Mutating an antibody Fv against ApaG

The target is the protein ApaG: MSEAVTGHIRVEVMSRHSPENSRPGQGEWVFQYTVRITNLGTDTVQLLSRHWIITDALEHTEEVRGPGVVGEQPVLAPGGSFKYSSWCPLKTPTGMMRGTYQMVRAGGEQFDIEIAPFALKARYTVH

The starting Fv, with its heavy (HC) and light (LC) chains each numbered sequentially, is: VH: EVQLVQSGAEVKKPGESLKISCKGSGYSVTDDSIGWVRQMPGKGLEWMGIILPVVSLMRYSPSFQGQVTISADKSITTAYLQWSSLKASDTAMYYCARKNLDDFVGFDYWGQGTLVTVSS VL: DIVMTQTPLSSPVTLGQPASISCRSSQSRLSSNGNTYLSWLQQRPGQPPRLLIYKVTTRFSGVPDRFSGSGAGTDFTLKISRVEAEDVGVYYCMQHLHGPRTFGGGTKVEIK

A model of the two together, with the target as the first chain:
């Protein structure tokens, strides 16, 4: 599990390997990650977009940018939270993810919040 | 204790083949990648590529793609760097280094180096 | 590819005095979240490189506390608070956030 707080917004991430969705013999390892975003501040904020940086065991890095998360741009009142899960396929049995969410405050100020790095690990069990 | 021990120095002629080795100990081969780094005489460090031995996957720097072959034998925890036809410009010190992805540390342990001299 | 530019090329230092080495990256996006994958290596004369600092500020196991790293964005610094004779060598910065992994050109620290 990873955690970071930026501008009073907490981002927590948990991950797991998904053996049932992975095909190691075909070079595919799939991981599920679950994010919880909590507004610890006093202003309403909204998540606008995401920026993921994904690095595999061979140091190949992919960047993913897109609007929202899971088709949503959640609005978080003070004390509010939003939780979602998604998937990350890798071409190696280990890797890492990190990045930022692009946020806006009720007054229009735009800022990034950190997604602290977290490992993606699979067992190397023979297929 | 993690150790990387490389094969001894080599003196070769242009056109000859060569395979040098990097034997690791004190760590799980299943969690680590082995990178190769070139240091030309009096120069800095150049990343050549990396291999994940457990599944025999490798990636090359664009500058070295097609110039060398990186391979491994996971049963003896050994990575290899190989040339099919050496050039005088391949004269350099070659290092292997371990990358442990669990700790986000990068190249944490380095081999002692293998000096390759290619001359007529 | 991310270019890492080091200054100075050579840093002659009196024993017991501080040394400071700079590294600049060609791209400001090495990290926006404080977890920059920027490392410092030491290569003593006739020896392989060894890891000193990773993630900008974290000392590797067995590295003396006279070594410290700092920086953000594109600008990073390695400091040696009091240079000792064993600190002679070439120091490299290395990024591994975005492939391919690249090294700075090196800074030679020597005793004057």
């Amino acid at each position: 599990m990873s955690e970071a707080v930026t501008g009073h917004i907490r981002v927590e991430v948990m991950s797991r390997h998904s053996p049932e969705n992975s095909r190691p013999g075909q070079g595919e390892w799939v991981f599920q990650y679950t994010v919880r975003i909590t507004n610890l501040g006093t202003d309403t904020v909204q998540l606008l977009s995401r920026h993921w940086i994904i690095t595999d065991a061979l140091e190949h890095t992919e960047e993913v940018r897109g609007p929202g998360v899971v088709g949503e741009q959640p609005v978080l009142a003070p004390g509010g939270s939003f939780k979602y899960s998604s998937w990350c396929p890798l071409k190696t049995p280990t890797g890492m993810m990190r990045g930022t969410y692009q946020m806006v405050r009720a007054g229009g100020e735009q800022f990034d919040i950190e997604i602290a790095p977290f490992a993606l690990k699979a067992r190397y069990t023979v297929h | 204790e993690v150790q990387l021990v490389q094969s001894g120095a080599e003196v070769k002629k242009p056109g000859e083949s060569l395979k040098i080795s990097c034997k690791g100990s004190g760590y799980s081969v299943t969690d680590d990648s082995i990178g190769w780094v070139r240091q030309m005489p009096g120069k800095g460090l150049e990343w050549m590529g990396i291999i994940l031995p457990v599944v025999s996957l490798m990636r090359y720097s664009p500058s070295f793609q097609g110039q060398v072959t990186i391979s491994a034998d996971k049963s003896i925890t050994t990575a290899y760097l190989q040339w099919s036809s050496l050039k005088a410009s391949d004269t350099a010190m070659y290092y292997c280094a371990r990358k442990n992805l669990d700790d986000f540390v990068g190249f944490d342990y380095w081999g002692q180096g293998t000096l390759v001299t290619v001359s007529s | 590819d991310i270019v890492m530019t080091q200054t100075p090329l050579s840093s002659p230092v009196t024993l017991g005095q501080p040394a400071s080495i700079s590294c600049r990256s060609s791209q400001s996006r090495l990290s926006s979240n404080g977890n920059t994958y920027l490392s410092w290596l030491q290569q003593r004369p006739g020896q392989p490189p060894r890891l000193l600092i990773y993630k900008v500020t974290t000392r590797f196991s067995g590295v003396p506390d006279r070594f410290s790293g700092s920086g953000a964005g594109t600008d990073f610094t390695l400091k040696i608070s009091r240079v000792e004779a064993e600190d002679v060598g070439v120091y490299y910065c290395m990024q591994h956030l975005h492939g391919p992994r690249t090294f700075g050109g090196g800074t030679k620290v020597e005793i004057k």

All structures and binding effects here come from computation rather than experiment.

The first candidate is HC Leu52Tyr + LC Asn33Tyr + LC Gly99Arg. HC Leu52 rests against ApaG's Ala57, Thr92 and Pro93, LC Asn33 meets its Glu114, and LC Gly99 grazes its Glu59 and Thr61. Predicted binding is far worse. No reliable pose emerges, so crowding by the three larger side chains is only a guess.

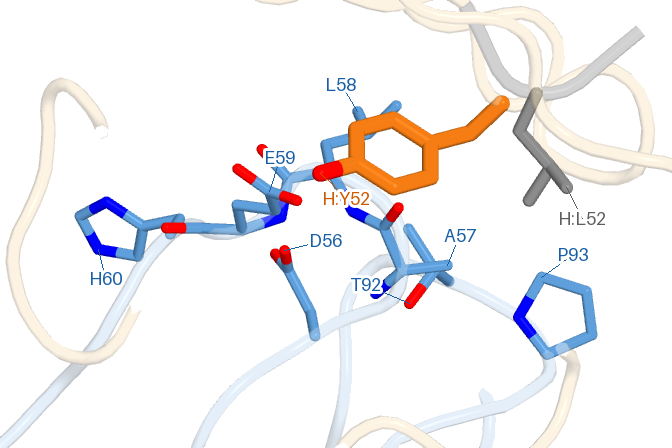
HC Leu52Tyr is overlaid on the earlier pose near ApaG Ala57, Thr92 and Pro93, with the old side chain gray, the new one orange and target residues blue. These views use one predicted model apiece and draw its polar contacts as dashes; a bond that most other predictions lack is treated as absent in the text.

Next is LC Arg29Trp + LC Ser32His + LC Leu97Tyr. Of the old residues, Arg29 has no stable contact, Ser32 brushes ApaG Thr100, and Leu97 leans on ApaG Arg98. This is predicted to bind about the same, so the starting design stays. The new rings reach the target lightly at most, which may be why they add nothing.

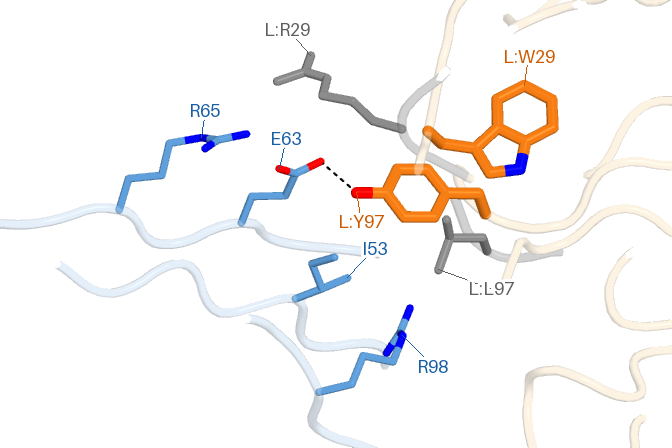
LC Leu97Tyr and LC Arg29Trp are shown with ApaG Ile53, Glu63, Arg65 and Arg98.

LC Ser31Phe + LC Tyr37Glu + LC Leu97Tyr repeats one of those mutations and adds two in CDR-L1, where Ser31 lacks a steady partner and Tyr37 lies against ApaG Met96 and Arg98. The candidate is predicted to bind better and becomes the running best. LC Phe31 now covers ApaG Ile53 and Arg98, while LC Glu37 forms a salt bridge with that arginine and LC Tyr97 only skims it. The added packing and the charge pair are both plausible contributors, but neither is tested alone.

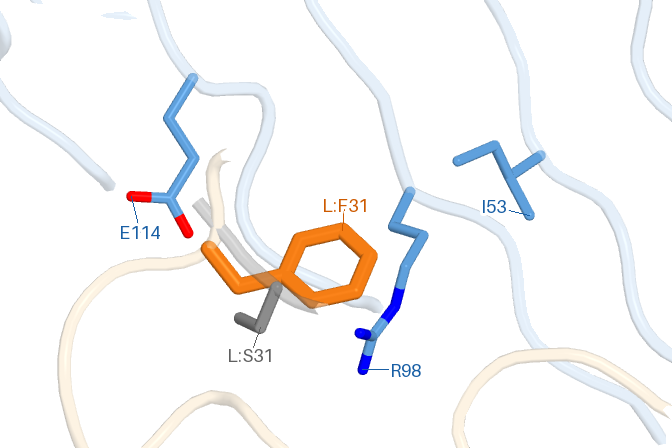
LC Ser31Phe appears beside ApaG Ile53, Arg98 and Glu114, with the old binder overlaid on the new pose.

HC Val54Glu + HC Val55Glu replaces two CDR-H2 valines that touch ApaG Tyr124 and Trp29, respectively. Modelled binding is better, and both mutations carry forward. HC Glu54 finds no lasting contact, but HC Glu55 spans ApaG Trp29 and Pro93, and nearby HC Leu52 picks up ApaG Ala57 and Leu58. Better seating of this loop may outweigh the two hydrogen bonds that LC Asn35 loses.

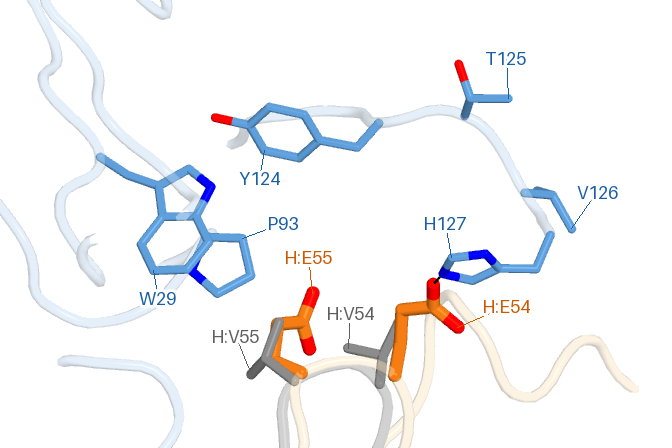
HC Val54Glu and HC Val55Glu are drawn with ApaG Trp29, Pro93 and Tyr124.

Then comes HC Phe104Ala + LC Ser32Arg + LC Gly99Lys. In the running best, HC Phe104 sits on ApaG Met96 and Pro117, LC Ser32 hydrogen-bonds to ApaG Glu114, and the LC Gly99 backbone bonds to ApaG Thr61. This combination is predicted to bind far worse. Those contacts vanish, LC Lys99 meets ApaG Glu59 instead, and the pose moves. Removing the ring from a hydrophobic patch could be costly, as could losing the hydrogen bonds.

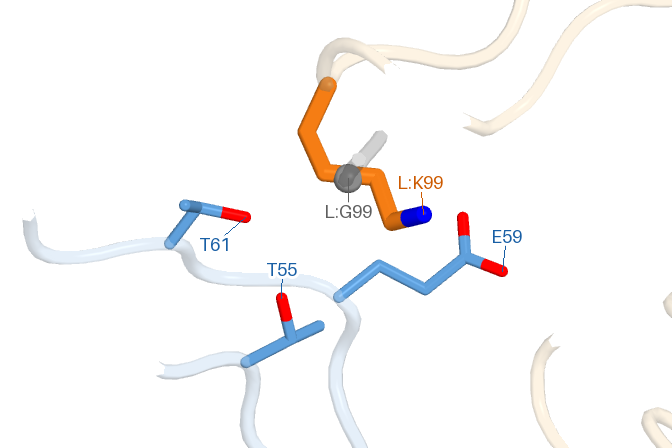
LC Gly99Lys is shown near ApaG Thr55, Glu59 and Thr61.

LC Pro100Phe changes a CDR-L3 proline that just reaches ApaG Glu59. Binding is predicted to be worse. The phenylalanine gains no steady contact, and several heavy-chain contacts rearrange. Proline restricts the backbone, so its value here probably lies in shaping the loop.

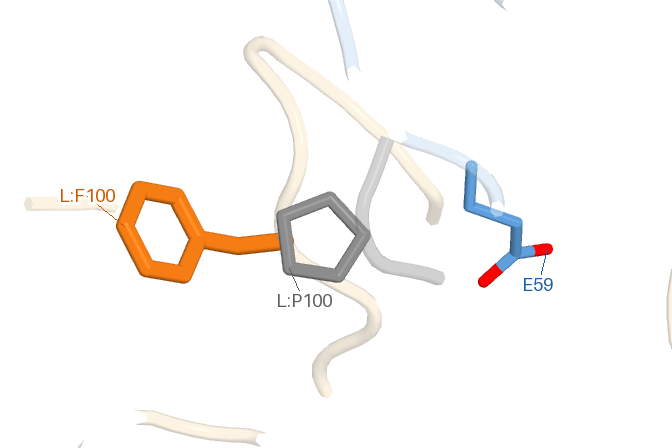
LC Pro100Phe is drawn with ApaG Glu59.

LC Ser32Asp alters the serine that bonds to ApaG Glu114 through both backbone and side chain. Predicted binding is essentially unchanged, and the serine stays. The aspartate loses both bonds, as might be expected of one acid near another, which suggests they are dispensable.

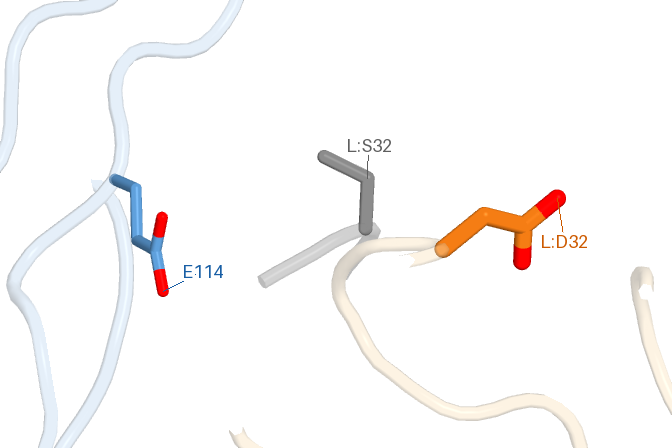
LC Ser32Asp appears with ApaG Glu114.

LC His98Tyr swaps a CDR-L3 histidine that touches ApaG Thr61 and hydrogen-bonds to ApaG Glu63. Predicted to bind better, it becomes the running best. The tyrosine keeps both interactions and adds packing against the target's Ile53 and Glu63. This lone mutation earns the credit, probably because the longer ring covers more of the strand surface while still offering a hydrogen bond.

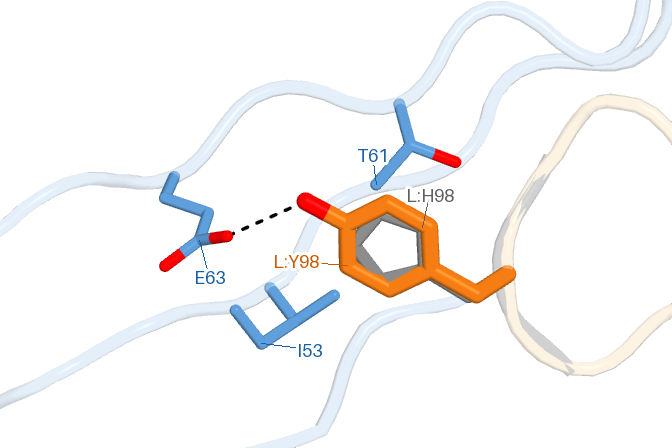
LC His98Tyr is shown among ApaG Ile53, Thr61 and Glu63.

LC Arg101Thr replaces an arginine that holds ApaG Glu59 by a salt bridge, packing and a backbone hydrogen bond. Computed binding hardly moves, so the mutation is set aside. Threonine retains the backbone bond and adds one from its hydroxyl, while HC Trp47, Ile50 and Lys99 gain contacts with the same glutamate. Together they seem to make up for the lost charge pair.

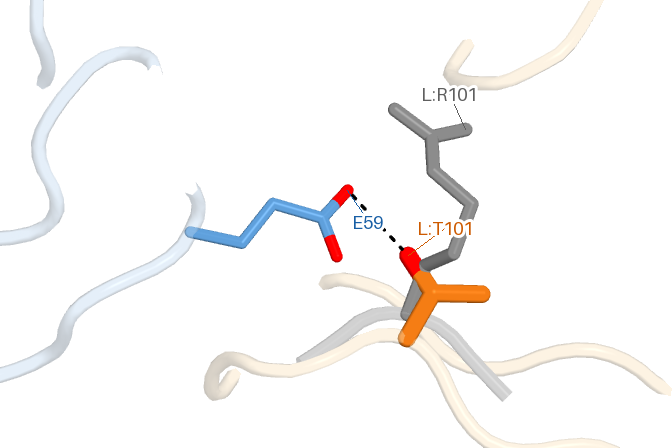
LC Arg101Thr is drawn beside ApaG Glu59.

In HC Leu52Glu + HC Phe107Tyr + LC Glu37Phe, the outgoing leucine contacts ApaG Ala57, Leu58, Thr92 and Pro93, the phenylalanine has no stable partner, and the glutamate pairs with ApaG Arg98. The prediction is worse binding. HC Glu52 keeps only ApaG Ala57 and Pro93, HC Tyr107 grazes ApaG Glu59, and LC Phe37 lies on ApaG Met96, Arg98 and Pro117. Putting a charge into the leucine's largely nonpolar site is a likely cause, though it is not isolated.

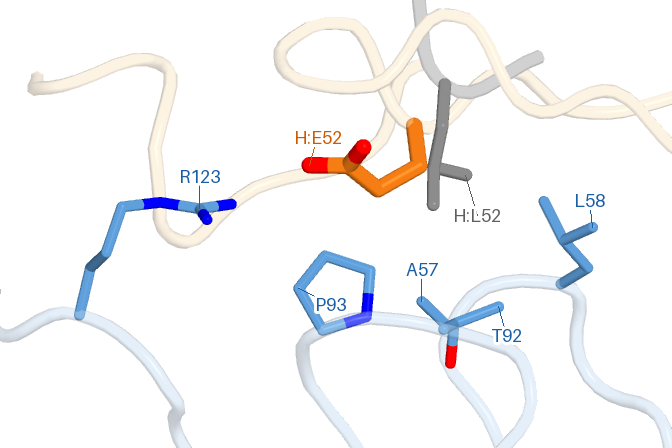
HC Leu52Glu is shown with ApaG Ala57, Leu58, Thr92 and Pro93.

HC Ile50Ala trims a side chain resting on ApaG Leu58. It is predicted to bind about as well, and the isoleucine is retained. The alanine scarcely reaches that leucine, and HC Leu57 moves from it to ApaG Trp29, so this bit of packing appears replaceable.

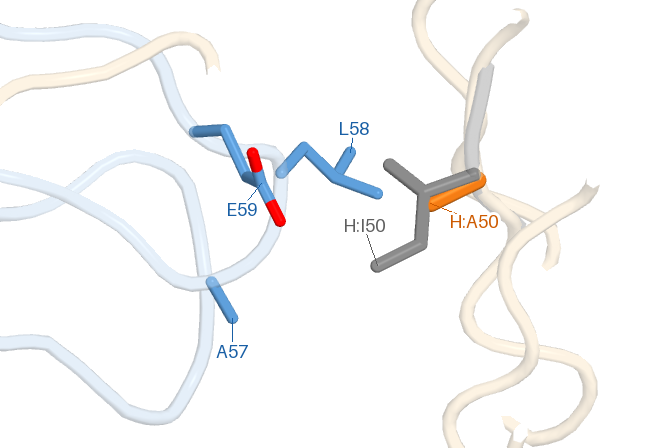
HC Ile50Ala appears near ApaG Ala57, Leu58 and Glu59.

HC Met58Thr + LC Glu37Phe + LC Arg101Thr changes a methionine that brushes ApaG Leu58, along with the residues salt-bridged to ApaG Arg98 and Glu59. The trio is predicted to bind better and takes over as the running best. HC Thr58 remains peripheral, LC Phe37 settles on ApaG Met96 and Pro117, and LC Thr101 and HC Trp47 both hydrogen-bond to ApaG Glu59. Since LC Arg101Thr was neutral alone, the ring's hydrophobic packing is an attractive explanation, but HC Met58Thr or a joint effect could also be responsible.

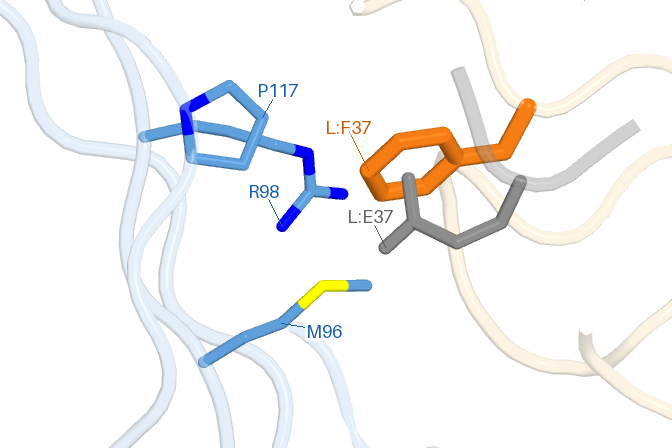
LC Glu37Phe is drawn with ApaG Met96, Arg98 and Pro117.

HC Phe107Pro alters a CDR-H3 residue now in faint contact with ApaG Glu59. Modelled binding comes out worse. The proline has no steady contact, and HC Ser33 and HC Arg59 lose their hydrogen bonds to the target backbone from Ala57 to Glu59. The effect looks indirect, perhaps passed along through a change in loop shape.

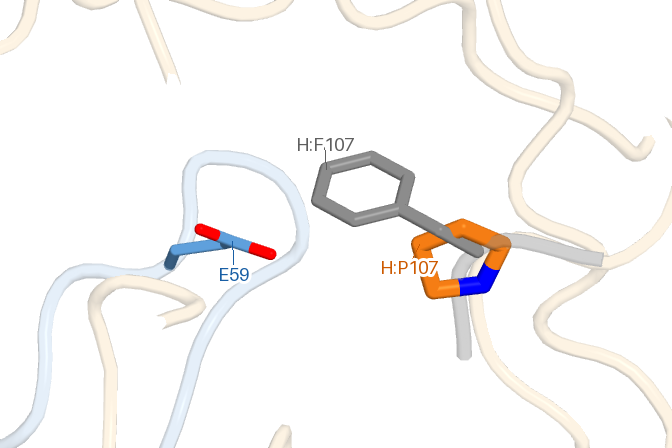
HC Phe107Pro is shown with ApaG Glu59.

HC Ser33Val + HC Glu55Ser replaces a serine bonded to the ApaG Ala57 backbone and a glutamate that lies on ApaG Trp29 and Pro93 and by now pairs with ApaG Arg123. This candidate is predicted to bind worse. The valine touches the alanine but has no hydroxyl to bond with it, and the short HC Ser55 holds no stable contact. Either loss could explain the decline.

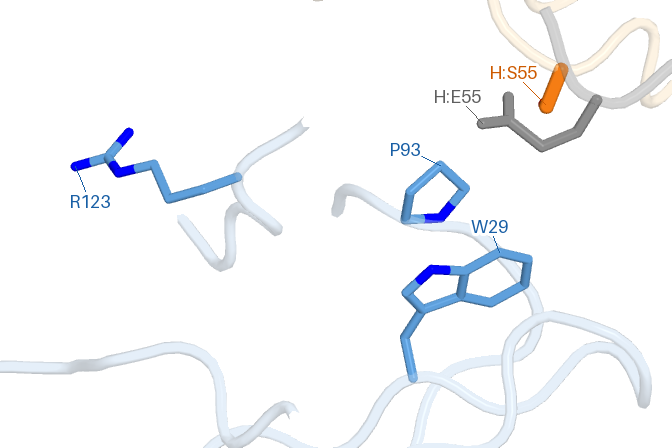
HC Glu55Ser appears with ApaG Trp29, Pro93 and Arg123.

The overall best carries HC Val54Glu + HC Val55Glu + HC Met58Thr + LC Ser31Phe + LC Tyr37Phe + LC Leu97Tyr + LC His98Tyr + LC Arg101Thr. It has a confidently modelled interface and is predicted to bind far better than the starting Fv.

Its sequence is: VH: EVQLVQSGAEVKKPGESLKISCKGSGYSVTDDSIGWVRQMPGKGLEWMGIILPEESLTRYSPSFQGQVTISADKSITTAYLQWSSLKASDTAMYYCARKNLDDFVGFDYWGQGTLVTVSS VL: DIVMTQTPLSSPVTLGQPASISCRSSQSRLFSNGNTFLSWLQQRPGQPPRLLIYKVTTRFSGVPDRFSGSGAGTDFTLKISRVEAEDVGVYYCMQHYYGPTTFGGGTKVEIK

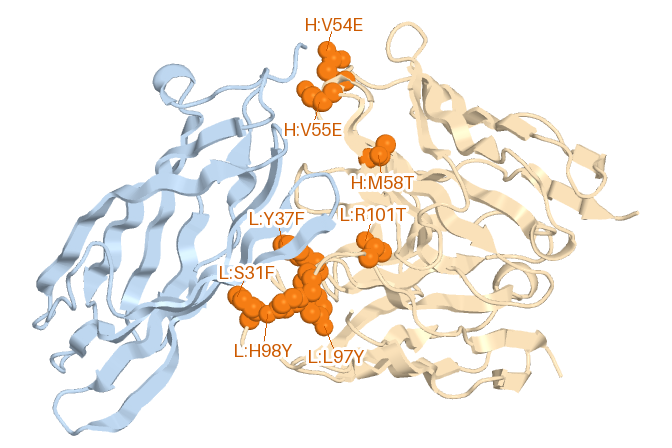
The whole final complex shows ApaG in pale blue and the binder in pale orange, with side chains that differ from the start as orange spheres.

For this target, the predictions favor aromatic rings over ApaG's strands and the adjoining Pro117. The clearest case is LC Tyr98, on ApaG Ile53, Thr61 and Glu63. LC Phe31 on ApaG Ile53 fits the pattern, as do LC Phe37 and HC Phe104 on ApaG Met96 and Pro117, though these positions change only in combinations. Around the target's Ala57 and Pro93 loops, the favored arrangement has a nonpolar leucine at HC 52, hydrogen-bond donors to the target backbone at HC 33 and HC 59, and a glutamate at HC 55 that reaches ApaG Arg123. ApaG Glu59 is served about equally by arginine or threonine at LC 101, and the best design does without a salt bridge to ApaG Arg98.

The predictions argue against replacing LC Pro100 with phenylalanine or putting proline at HC 107, although both positions hardly contact the target. With less certainty, because the mutations come in groups, they also disfavor tyrosine or glutamate at HC 52, long basic side chains in place of LC Gly99, valine at HC 33, and shortening HC Glu55 or HC Phe104.